# Swapping residues in a minibinder against FliJ

Target, the flagellar protein FliJ from a Gemmatimonadaceae bacterium: MSRFTFRLQRVLELREEAERARSVELAAAEGQASAARDTRAVIAEARDAGQQTLSNASNAGSTVGALQQMQYVLGALDVRLQVADSTIVTADSLVRRAQDELRVAFQAKHALHTLREKQEEAHRAAAQNADRVLMDEIALTRFHNNADTTPTDPERSTNG

Starting design, an 86-residue minibinder: MSLLRILRKMIRRFIKAVKKFMKKFDKGRKISKEDIEFIIKVLGQFIKLFLLLLDDSGDSSEDREEGKKFLKEMQKVMEKLEKMKR

Modelled complex:
């Protein structure tokens, strides 16, 4: 049986490497989005703690200085939450981009995998057909020594 | 319930969230220096406010002792955050 060689094997290997690289990049982007959400959660807890403290301090008659300091902190936390929300939107966009790039790399690899499978099947079928033609030629040679019967068996290449 | 106890309870929720955040950093989570610096600033403001209330309080000896323990806890968390900032 003749050996099958895929002429685009090096290109397939390069596409496999590209797909793996995109997969690593997706995991990194997912990690960044998760980290952005963790940061927002901490800032939100700080804002919630500050708000509850301010509410309780106002009811308990705290000093004006303590209340003013807490108001300043809450303002900074509100601004920072807006920044954190924007960071999450950006990080989620990068995840979607990385997902799409991985999909494209997978499709590029898959196209060559499909082509290789088709060429392997064609090669296998041609090898089987060559074996059948050889066996028919052997039988025909033996038959011509004793009789005059011609088997009809199509050869692989016709007209060309 | 005294204002010191109320403030301690609320800051403890924040500290718990910060400790969870720091545990994820130890597991390799990437965290920006800007986020760490902001958390340090907020915790510093909470420590400053807590000190003001601890000094100004007419609380019992028990409440002042609990306040001092909590202050040490906040300072330990601050030290860890400063190390993460580098």
């Amino acid at each position: 049986m003749s050996r099958f060689t895929f002429r685009l094997q090096r290109v397939l290997e390069l596409r496999e490497e590209a797909e793996r690289a995109r997969s690593v990049e997706l995991a990194a982007a997912e990690g960044q989005a998760s980290a952005a959400r963790d940061t927002r959660a901490v800032i939100a807890e700080a804002r919630d703690a500050g708000q509850q403290t301010l509410s309780n301090a106002s009811n308990a008659g705290s000093t004006v200085g303590a209340l003013q300091q807490m108001q300043y902190v809450l303002g900074a936390l509100d601004v920072r939450l807006q920044v954190a929300d924007s960071t999450i939107v950006t990080a989620d966009s990068l995840v979607r981009r990385a997902q799409d790039e991985l999909r494209v790399a997978f499709q590029a690899k898959h196209a060559l995998h499909t082509l290789r499978e088709k060429q392997e099947e064609a090669h296998r079928a041609a090898a089987q057909n060559a074996d059948r033609v050889l066996m028919d030629e052997i039988a025909l040679t033996r038959f011509h020594n004793n009789a005059d019967t011609t088997p009809t068996d199509p050869e692989r290449s016709t007209n060309g | 319930m005294s204002l010191l106890r109320i403030l301690r309870k609320m800051i403890r929720r924040f500290i718990k969230a910060v400790k969870k955040f720091m545990k994820k950093f130890d597991k390799g989570r990437k965290i920006s220096k800007e986020d760490i610096e902001f958390i340090i600033k907020v915790l510093g403001q909470f420590i400053k406010l807590f000190l003001l209330l601890l000094d100004d309080s007419g609380d019992s000896s028990e409440d002042r002792e609990e306040g001092k323990k909590f202050l040490k806890e906040m300072q330990k968390v601050m030290e860890k955050l400063e190390k993460m900032k580098r």

The site runs along two target helices, roughly Gly31 to Ala57 and Ala66 to Arg80, and the loop between them. It mixes alanines and larger hydrophobic residues with polar and charged ones. The binder faces it with its first two helices and their connecting loop.

None of these binders has been made or assayed, so every structure and outcome is a prediction. Each mutant is built on and compared with the best design so far, called the reference.

## 1. Arg29 to Leu, Phe38 to Lys

The binder's loop residue Arg29 hydrogen-bonds to target Ser34 and forms a salt bridge with target Asp38. Binder Phe38, in helix 2, lies against the target's Ile43, Leu77 and Arg80.

The predicted effect is strongly negative, with no reliable bound structure. Leucine cannot make arginine's polar bonds, and lysine brings charge to a largely hydrophobic patch. Either could be responsible.

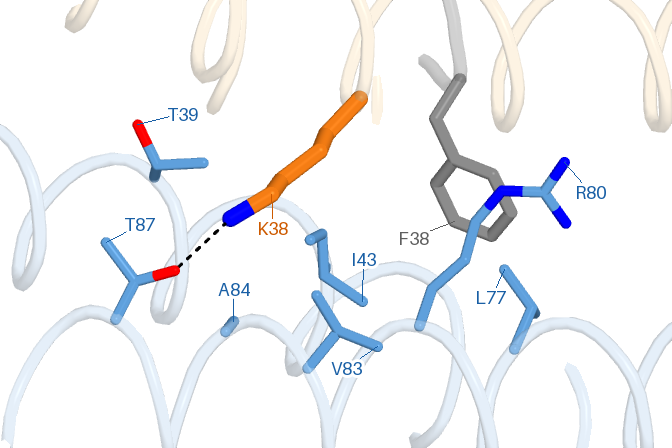
Phe38 to Lys near target Ile43, Leu77 and Arg80, with the old side chain gray, the new one orange and target residues blue. Only one of the repeated predictions is pictured each time, with dashes for its possible hydrogen bonds; the description keeps to bonds found in a majority of the models.

## 2. Phe21 to Thr, Glu34 to Phe

Binder Phe21, in helix 1, covers target Asp38, Thr39 and Val42. Binder Glu34, in helix 2, only grazes target Arg80.

Predicted affinity falls sharply, and the binder's placement becomes uncertain. Small, polar threonine may cover the patch poorly, though losing an acid near the target's arginine could also matter.

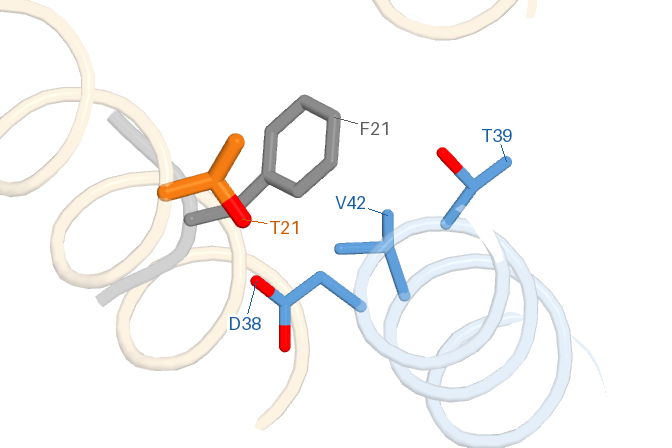
Phe21 to Thr beside target Asp38, Thr39 and Val42.

## 3. Ala17 to Gly, Arg29 to Gln

In helix 1, binder Ala17 rests on target Glu45, while binder Arg29 holds target Ser34 and Asp38.

This mutant comes out far behind in the prediction, without a dependable docking position. Both failed mutants involving Arg29 remove its charge, which suggests that the salt bridge matters, although neither isolates it.

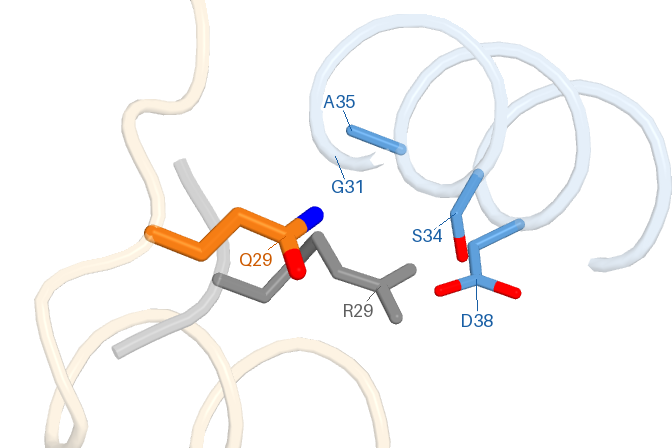
Arg29 to Gln near target Ser34, Ala35 and Asp38.

## 4. Met10 to Asn

Binder Met10, in helix 1, sits against target Ala49 and Gln52.

The mutant is predicted to bind more tightly and becomes the reference. Asn10 keeps those contacts and adds a hydrogen bond to target Thr53. A short amide probably suits these partly polar surroundings better than a flexible hydrophobic chain.

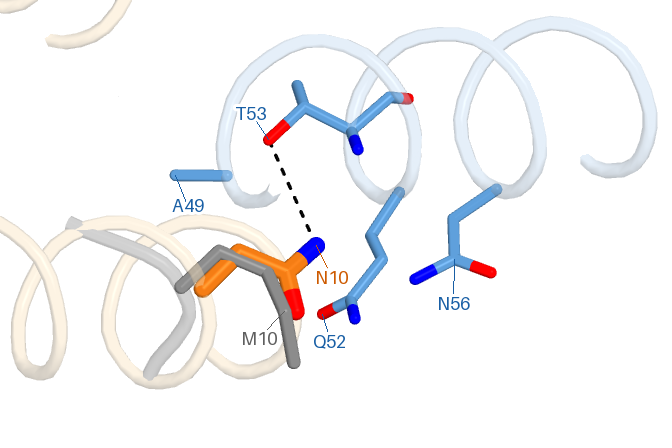
Met10 to Asn among target Ala49, Gln52 and Thr53.

## 5. Leu52 to Met

Binder Leu52, in helix 2, has no lasting contact with the target.

Predicted binding is essentially unchanged, so leucine stays. Methionine reaches target Ala66, but this peripheral contact apparently adds little.

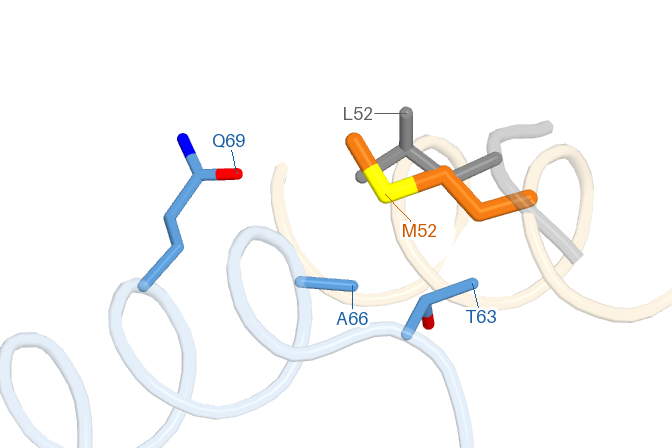
Leu52 to Met near target Thr63, Ala66 and Gln69.

## 6. Phe21 to Ile

This swap replaces the binder ring that spans target Asp38, Thr39 and Val42.

The mutant comes out level in the prediction, and Phe21 stays. Isoleucine loses target Thr39 but still meets Asp38 and Val42, so a sizeable hydrophobic side chain seems sufficient here, aromatic or not.

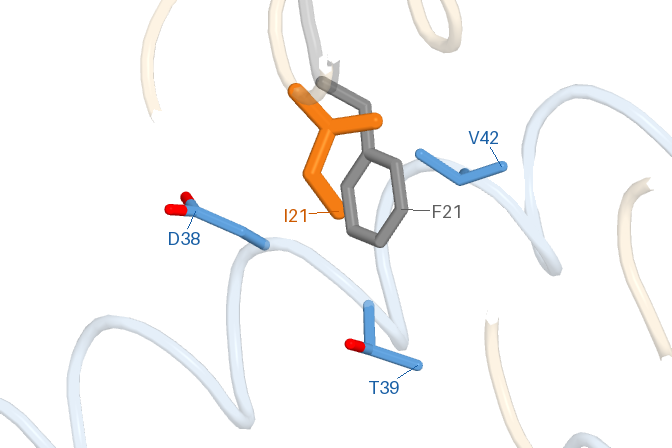
Phe21 to Ile beside target Asp38, Thr39 and Val42.

## 7. Asp56 to Tyr

Binder Asp56, in helix 2, just brushes Thr63 in the target's loop.

Predicted affinity holds about steady, and the swap is dropped. Tyrosine finds no stable partner. Elsewhere, binder Leu3 shifts from target Ala57 to Asn56, binder Arg13 packs against target Glu45, and binder Asn10 loses its hydrogen bond. These changes may offset one another.

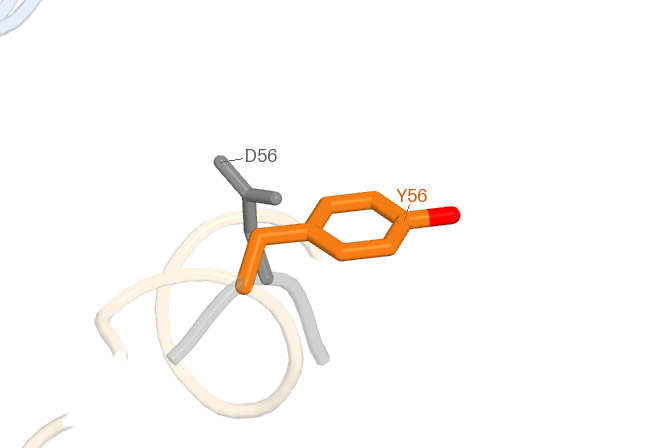
Asp56 to Tyr, with the old binder laid onto the new pose and no target residue close enough to draw.

## 8. Ile39 to Tyr

From helix 2, binder Ile39 presses against target Val42.

The swap is predicted to diminish binding greatly, leaving no convincing complex. A long ring tipped with a hydroxyl probably cannot fit where compact isoleucine meets valine.

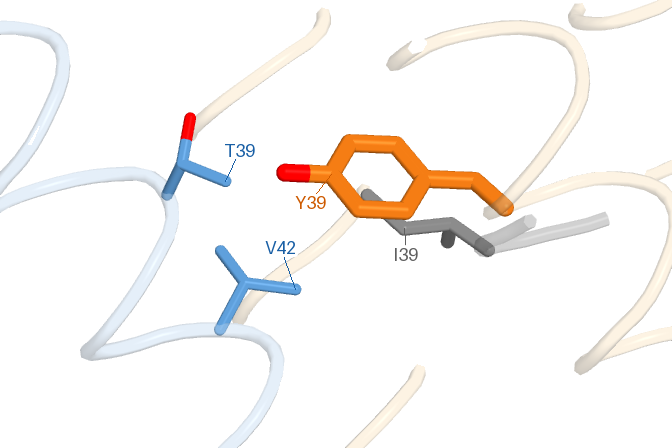
Ile39 to Tyr next to target Thr39 and Val42.

## 9. Asp56 to Ile

The binder's Asp56 makes only glancing contact with target Thr63.

This mutant is predicted to bind more weakly and is set aside. Isoleucine touches the same threonine just as lightly, so the contacts do not explain the loss. Since tyrosine is tolerated, the missing charge alone is an unlikely cause.

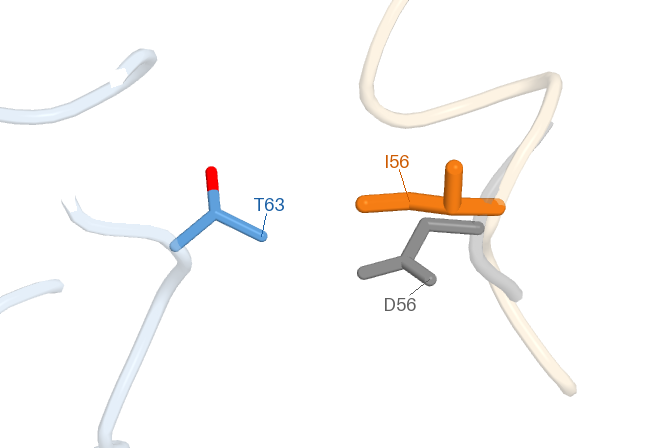
Asp56 to Ile near target Thr63.

## 10. Arg13 to Asn, Val18 to Trp

Both residues sit in binder helix 1. Arg13 forms a salt bridge with target Glu45, and Val18 scarcely reaches target Val42.

Predicted affinity drops steeply, and no trustworthy binding mode emerges. The lost charge pair, crowding by tryptophan, or both may be at fault.

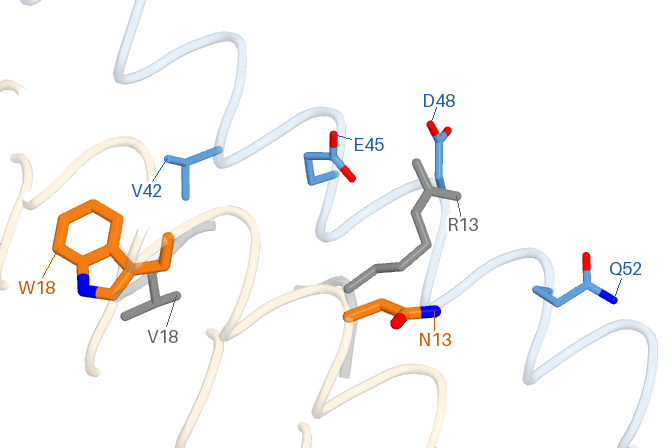
Arg13 to Asn and Val18 to Trp, with target Val42, Glu45, Asp48 and Gln52.

## 11. Phe46 to Leu

Binder Phe46, in helix 2, lies against target Gly50 and Met70.

The predicted effect is severely negative, and the binder has no well-defined position. Glycine leaves a hollow on the target helix, which a broad ring probably fills better than leucine can.

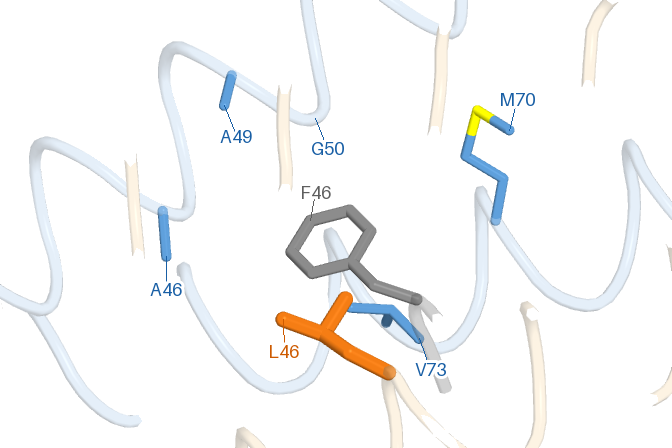
Phe46 to Leu near target Ala46, Gly50 and Met70.

## 12. Leu3 to Phe, Leu49 to Ile

Binder Leu3, early in helix 1, touches target Ala57. Binder Leu49, in helix 2, touches target Ala66.

Together the swaps are predicted to boost binding, and both enter the reference. Phe3 spreads across target Thr53, Ala57, Ser62, Ala66 and Leu67, while Ile49 moves to target Gln69 and Met70. Binder Ile6 gains target Thr53, and binder Phe46 loses target Gly50. Fuller packing near the target's loop is a plausible reason, but neither swap is tested alone.

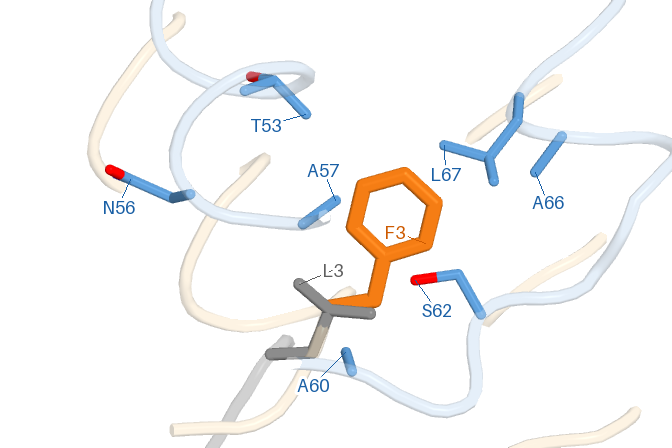
Leu3 to Phe among target Thr53, Ala57, Ser62, Ala66 and Leu67.

## 13. Phe3 to Met, Phe14 to Leu, Lys19 to Arg

All three are in binder helix 1. Phe3 fills the patch by the target's loop, Phe14 covers target Val42, Glu45 and Ala46, and Lys19 has no steady partner.

The predicted effect is roughly neutral, and the reference stands. Met3 keeps target Thr53, Ala57 and Leu67, Leu14 keeps target Glu45 and Ala46, and Arg19 stays free. The remaining hydrophobic contact seems adequate, perhaps helped by binder Phe46 regaining target Gly50.

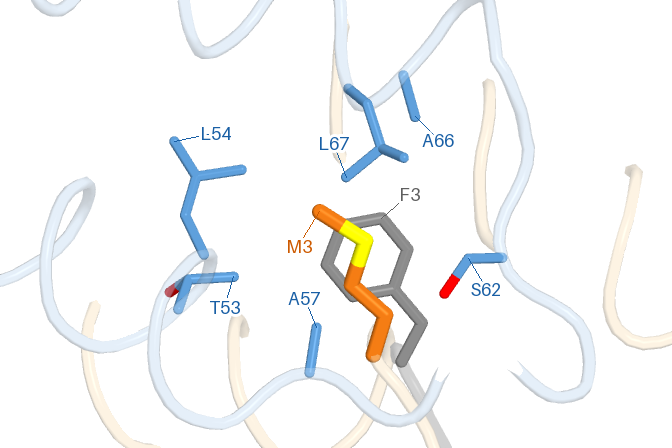
Phe3 to Met near target Thr53, Ala57 and Leu67.

## 14. Asp35 to Gln

Binder Asp35, in helix 2, hydrogen-bonds to target Thr39 and forms a salt bridge with target Arg80.

The mutant is predicted to bind far more weakly. It docks differently, with Gln35 merely skimming target Thr63. The short, charged side chain likely fixes the binder's position by tying the two target helices together.

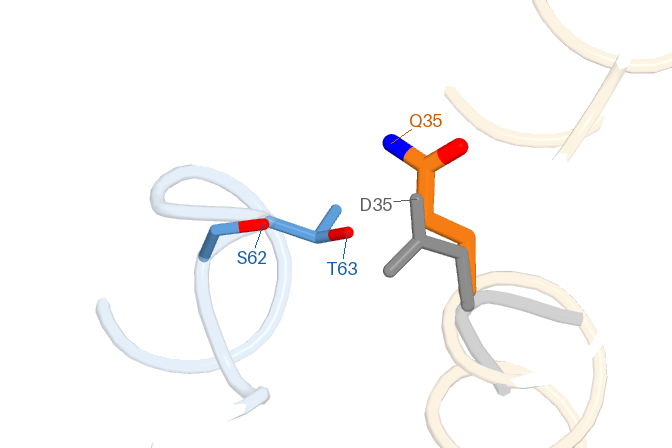
Asp35 to Gln near target Ser62 and Thr63, with the old binder laid onto the new pose.

## 15. Phe46 to Tyr

In the current reference, binder Phe46 contacts target Ala46 and Met70.

Predicted affinity barely moves, so phenylalanine remains. Tyrosine hydrogen-bonds to the target backbone at Ala46 and Gly50, and packs against both as well as Met70 and Val73. The cost of burying a hydroxyl may cancel those gains. Given the leucine result, the ring appears to be what counts.

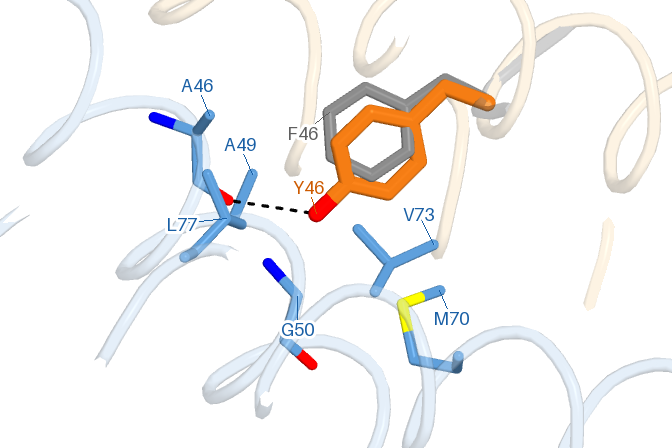
Phe46 to Tyr among target Ala46, Gly50, Met70 and Val73.

## 16. Met1 to Pro, Ala17 to Gly, Lys30 to Pro

At the binder's tip, Met1 makes no steady contact. Binder Ala17 rests on target Val42 and Glu45, and the loop residue Lys30 hardly touches target Ala35.

The mutant comes out ahead in the prediction and becomes the reference. Pro1 stays free and Gly17 only grazes target Val42, but Pro30 settles against target Gly31, Gln32 and Ala35. Binder Ile31 also gains target Ala35, and binder Arg29 now hydrogen-bonds to the backbone of target Ser34.

Proline may hold the loop in a fitting shape, though the credit cannot be divided among the swaps. Glycine's tolerance here points toward Arg29 to Gln as the problem in mutant 3.

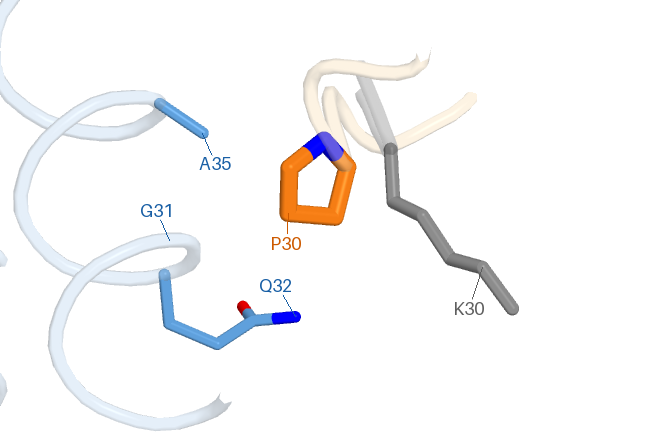
Lys30 to Pro beside target Gly31, Gln32 and Ala35.

## The best design

Mutant 16 is the best overall and is predicted to bind far more tightly than the start. It carries Pro1, Phe3, Asn10, Gly17, Pro30 and Ile49.

Its sequence: PSFLRILRKNIRRFIKGVKKFMKKFDKGRPISKEDIEFIIKVLGQFIKIFLLLLDDSGDSSEDREEGKKFLKEMQKVMEKLEKMKR

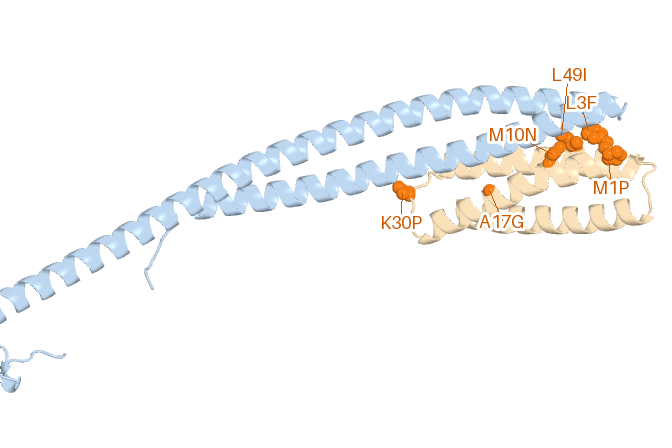
The final complex, with the target pale blue, the binder pale orange and side chains that differ from the start as orange spheres.

## What this target wants

The predictions favor a hydrophobic face held in place by polar anchors. The clearest requirements are in binder helix 2: aspartate at 35 for target Thr39 and Arg80, a compact hydrophobic residue at 39 for target Val42, and an aromatic ring at 46 near target Met70. Combined swaps also suggest keeping binder Arg29 for target Asp38, and possibly binder Phe38 and Arg13.

In helix 1, the predictions favor asparagine at 10 for target Thr53, while positions 3, 14 and 21 accept either aromatic or sizeable aliphatic side chains. Binder Phe3 with Ile49, and Pro30 with Pro1 and Gly17, are supported only as sets.

The predictions argue against neutralizing the binder's charged anchors, enlarging Ile39 to tyrosine, removing the ring at 46 or placing isoleucine at 56. Extra contacts alone, as with binder Met52 or Tyr46, bring no clear predicted gain.